Nanobody recognition of a Vibrio RlmF-related methyltransferase

A site built from strands, helices and a loop asks a binder to cover aromatic and aliphatic side chains while satisfying the polar groups among them, which lose their water on contact. This is the problem posed to a nanobody (VHH) by an RlmF-related methyltransferase from Vibrio. All structures and effects on binding described here are computed, not measured.

Target sequence: GGQKSELWCPGGEAAFIMKMARESQLFATQVLWFTTLISKKDNIDMVRSELGKLRAKQVEVVEMSQGQKVSRFLAWSFMDDEQRQEWIAL

Starting nanobody: EVQLVESGGGLVQPGGSLTLSCAASGFTSIIAFMAWYRQAPGKKRELVAYILLSGITEYMKSVKGRFTISRDNAKNSVYLQMNSLRAEDTAVYYCAAQAVGEFTFYWGQGTLVTVSS

Each design is made from the template, the best sequence so far, and compared with it. Numbering is sequential along each chain and follows no antibody scheme. Residues belong to the nanobody unless marked as the target's.

Design 1. I30N/A32V is predicted to weaken binding greatly. In the template's CDR1, I30 rests on target L37 and A32 on target T35 and F73. The variant has no reliable bound arrangement, and either added polarity at 30 or added bulk at 32 could be responsible.

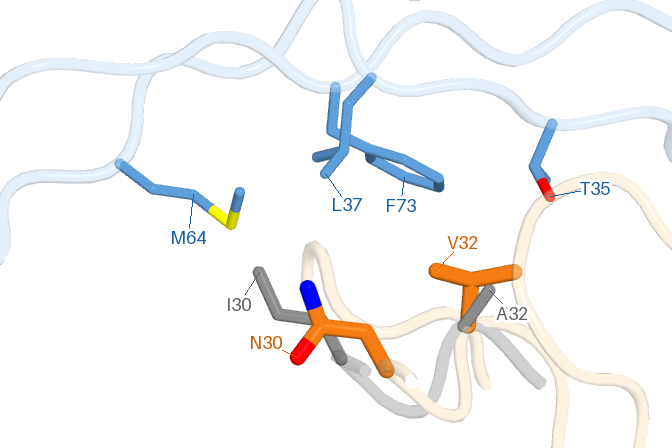
I30N/A32V near target T35, L37, M64 and F73, with old side chains gray, new ones orange and target residues blue. In every panel, a dashed line is a polar contact in that particular model; the text counts only contacts that most of the models share.

Design 2. With Y50F/Y59N, predicted affinity decreases sharply. Y50 in CDR2 lies against target L32 and W33 and hydrogen-bonds to the latter, while the Y59 backbone bonds to target Q85. The missing hydroxyl at 50 is a plausible cause, but the edits are not separated and the new geometry is uncertain.

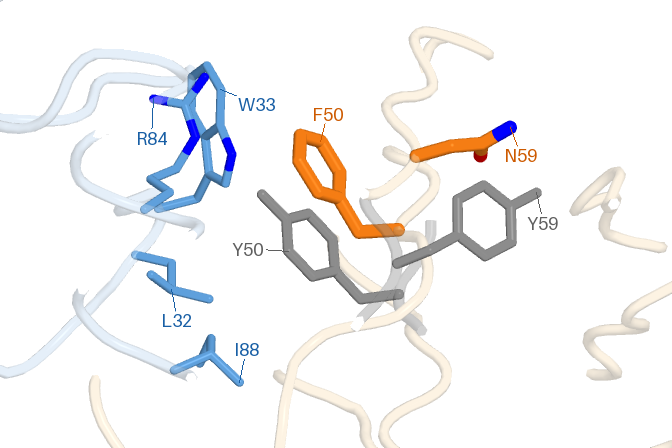
Y50F/Y59N with target L32, W33, R84 and I88.

Design 3. T28S/A32L is a far poorer predicted binder, with no well-defined pose. T28 has no lasting target contact, so suspicion falls on position 32, where leucine, like valine, may crowd target T35 and F73.

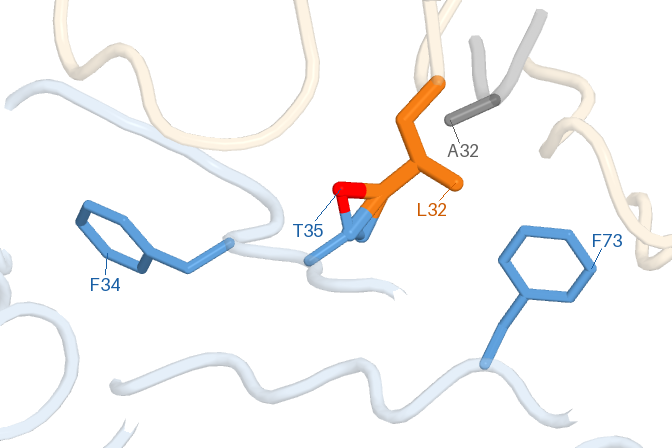
A32L beside target F34, T35 and F73.

Design 4. T28A/Y59L leaves predicted affinity essentially unchanged, and the template stays. Position 28 remains disengaged, and L59 keeps the hydrogen bond to target Q85, which uses the backbone and needs no tyrosine ring.

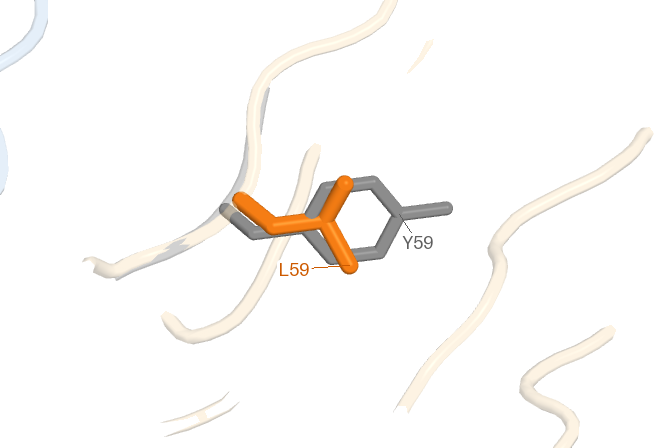
Y59L, with no target residue near enough to draw.

Design 5. For L52Y/I56V, the predicted effect is strongly negative. L52 and I56 both meet target W33, and I56 also reaches target E60. Reshaping the pair may spoil that fit, though the variant cannot be placed reliably.

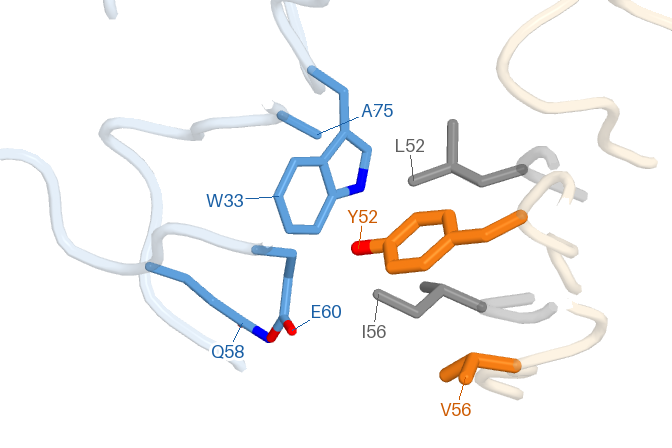
L52Y/I56V with target W33, Q58, E60 and A75.

Design 6. L52F alone greatly decreases predicted affinity and leaves the pose unresolved. Phenylalanine is also nonpolar, so the space beside target W33 appears to select for leucine's size and shape.

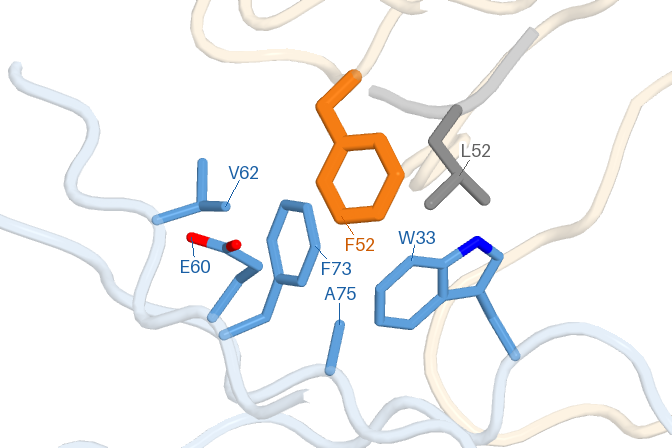
L52F among target W33, E60, V62, F73 and A75.

Design 7. E58V/Y106H is predicted to weaken binding. E58 hydrogen-bonds to target Q85 and touches target I88, whereas V58 lies against target D81; position 106 stays out of steady contact. The nanobody shifts, bringing CDR3 residues Q98, F103 and F105 to target W33, M20 and L32, respectively. These gains apparently fail to repay the loss of a polar partner.

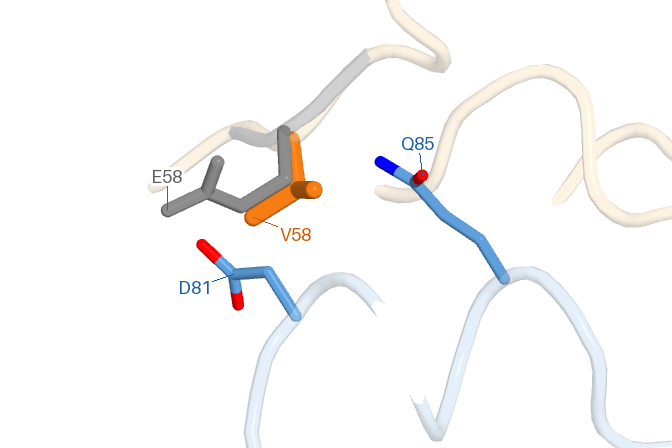
E58V near target D81 and Q85, with the old nanobody superimposed on the new pose.

Design 8. L52G/I56V is a much poorer predicted binder, without a dependable pose. Both edits strip carbon from the contact with target W33. Trimming this pair seems no better tolerated than enlarging position 52.

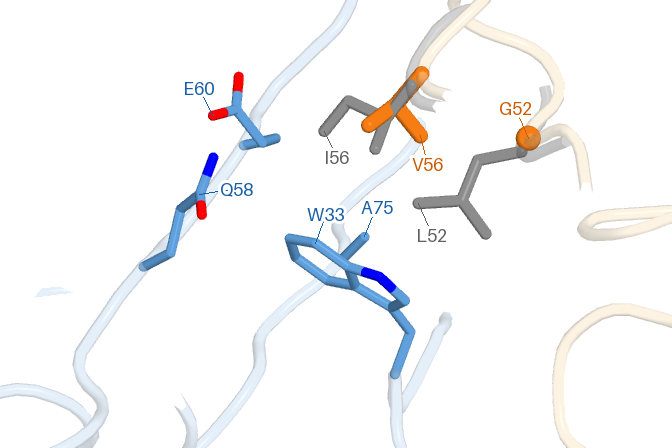
L52G/I56V superimposed on the earlier pose, with target W33, Q58, E60 and A75.

Design 9. With L52F/Y59H, predicted affinity decreases steeply. The complex is too uncertain to follow the old contacts with target W33 and Q85, but L52F alone was enough for such a loss.

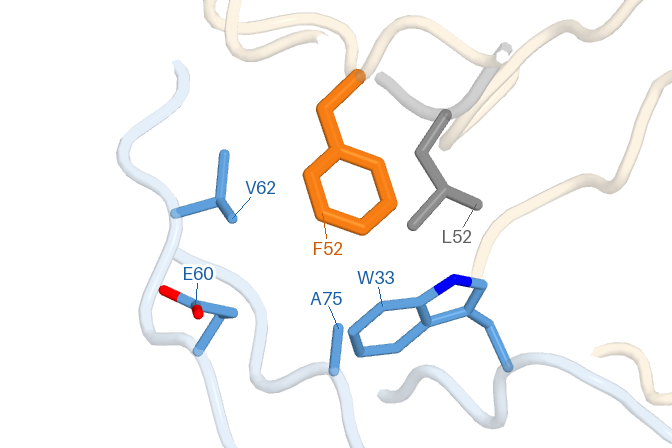
L52F facing target W33, E60, V62 and A75.

Design 10. G101N is predicted to strengthen binding greatly, and this design becomes the template. The CDR3 glycine bonded through its backbone to target T35. Asparagine preserves the backbone-to-backbone bond, rests on target F16 and hydrogen-bonds to target T36, so its amide probably fills space while satisfying a polar neighbor. Elsewhere, Y37 reaches target W87, Y50 bonds to target R84 and Q98 to the backbone of target W33, while V100 eases off target T36.

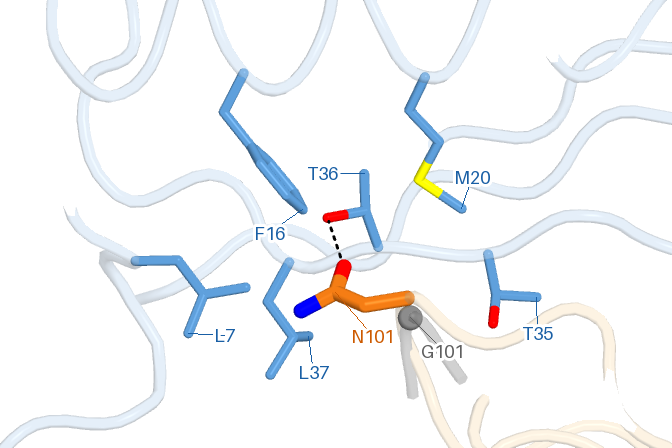
G101N amid target L7, F16, M20, T35, T36 and L37.

Design 11. S54R/Y59F has a large negative predicted effect. Serine fits against target V62 and F73, but arginine only grazes the former, and A32 and L52 also lose their packing on target F73. Since F59 retains the backbone bond to target Q85, arginine's bulk is the likelier cause.

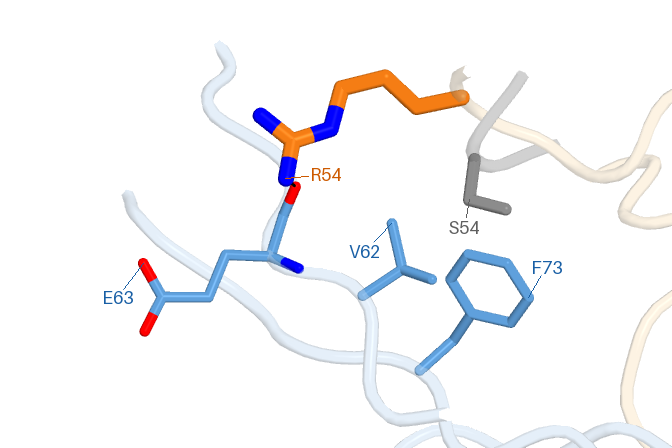
S54R beside target V62, E63 and F73.

Design 12. F33E makes little difference to predicted affinity, and the template is unchanged. The ring covered target L32 and W33, whereas glutamate merely brushes the tryptophan. That packing apparently contributes little.

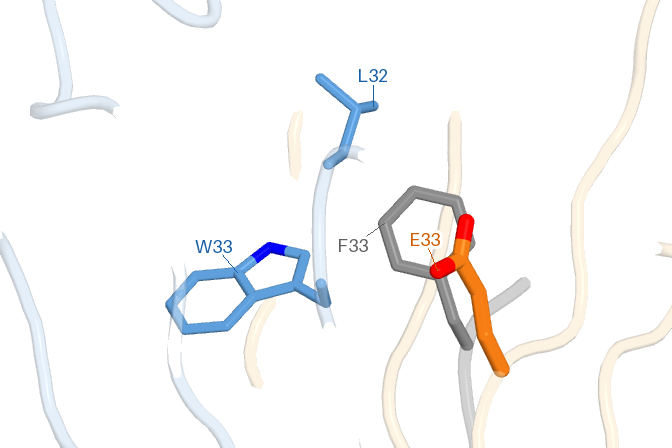
F33E with target L32 and W33.

Design 13. I56R/V100A is a far poorer predicted binder. I56 touched target E60; R56 forms salt bridges with target E60 and D81 and leans on target W33, though near the like charge of target R84. A100 settles on target T36 and L37, which valine only skimmed. Other packing is gained, but Y37, Y50 and L52 lose their links to target W87, R84 and F73, respectively. These mixed changes do not clearly explain the result.

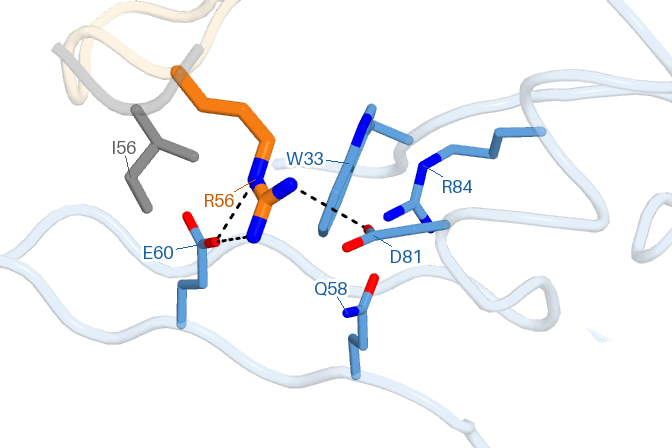
I56R with target W33, Q58, E60, D81 and R84.

Design 14. With A32G/I56R, predicted affinity increases, and both edits enter the template. R56 again bridges target E60 and D81, while G32 makes lighter contact than alanine with target T35 and F73. S54 gains a hydrogen bond to target E60 and V100 closes on target T35 and T36, although Y59 loses its backbone bond. Charge pairing may help, and V100A may have been the liability in design 13, but neither inference rests on an isolated edit.

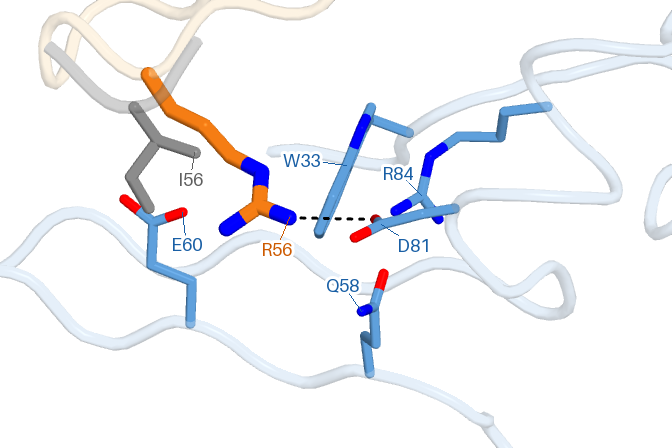
I56R among target W33, Q58, E60, D81 and R84.

Design 15. Y50V/N101L is predicted to weaken binding severely, and no trustworthy pose emerges. Neither new side chain can hydrogen-bond, so the bonds from Y50 to target W33 and R84 and from N101 to target T36 are presumably forfeited.

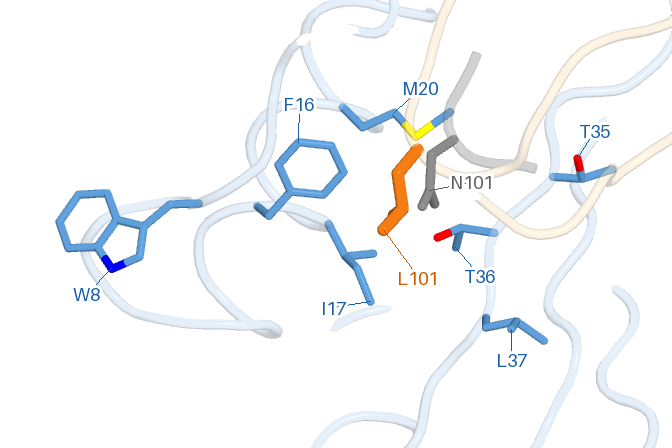
N101L with target W8, F16, I17, M20, T35, T36 and L37.

Design 16. For L53T/N101V, the predicted effect is strongly negative. T53 still meets target M64 and F73, though threonine offers less nonpolar surface. V101 keeps the backbone bond to target T35 and covers target F16 and M20, but loses the bond to target T36. Extra packing may be a poor substitute for the amide, although either edit could contribute.

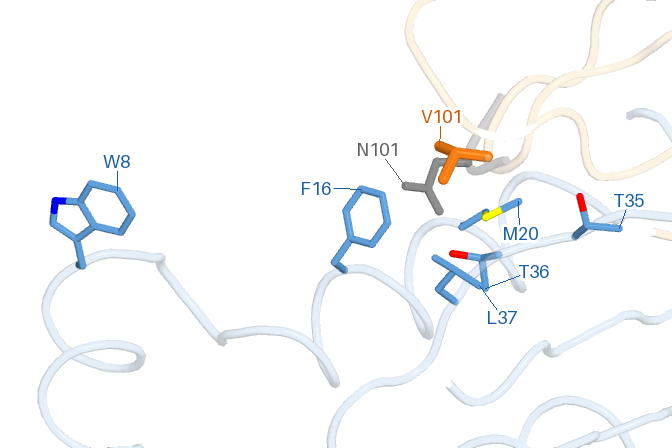
N101V near target W8, F16, M20, T35, T36 and L37.

Design 17. F33E/A99P is a better predicted binder, and both edits are kept. E33 again trades aromatic packing for a glancing contact with target W33, and P99, like alanine, hardly reaches target T35. L47 gains packing on target I88 and Y50 on target L32, and Y59 recovers its bond, while Y37 and E58 lose packing on target W87 and D81. As F33E was neutral on an earlier template, proline may help by stiffening CDR3.

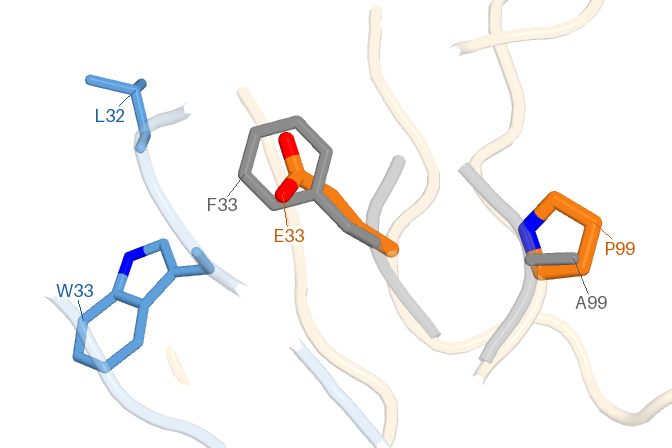
F33E/A99P with target L32 and W33.

Design 17 is the best of the series. It carries A32G/F33E/I56R/A99P/G101N, has a confidently modelled interface and is a far better predicted binder than the start.

Final sequence: EVQLVESGGGLVQPGGSLTLSCAASGFTSIIGEMAWYRQAPGKKRELVAYILLSGRTEYMKSVKGRFTISRDNAKNSVYLQMNSLRAEDTAVYYCAAQPVNEFTFYWGQGTLVTVSS

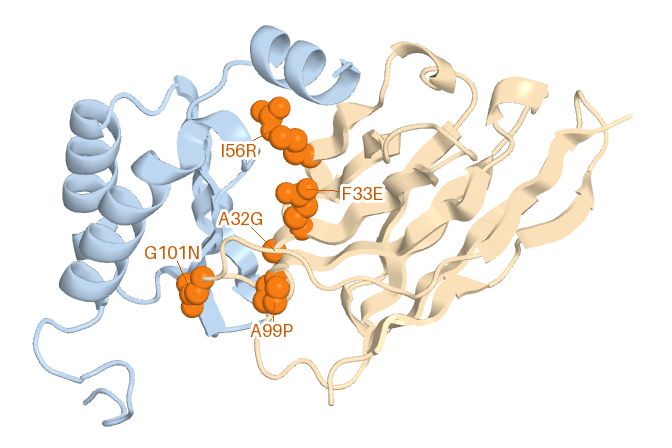
The final complex, with the target pale blue, the nanobody pale orange and side chains that differ from the start as orange spheres.

The predictions favor an interface carried by CDR2 and CDR3. In CDR3, the clearest preference is for asparagine at 101, combining packing on target F16 with hydrogen bonds to target T35 and T36. Nonpolar V100 and aromatic F103 pack on either side. In CDR2, they favor tyrosine at 50 and leucine at 52 around target W33, and nonpolar L53 and compact S54 against target F73. Charges are matched by R56 at target E60 and D81 and by E58 at target R84, although arginine was favorable only in the design with G32 and V100.

The side chains at 28, 33 and 59 tolerate some change. The predictions argue against aromatic residues or glycine at 52, bulk at 32 or 54, a shortened side chain at 100, and loss of hydrogen-bonding groups at 50, 58 or 101. Except for L52F, these cautions are inferred from paired edits.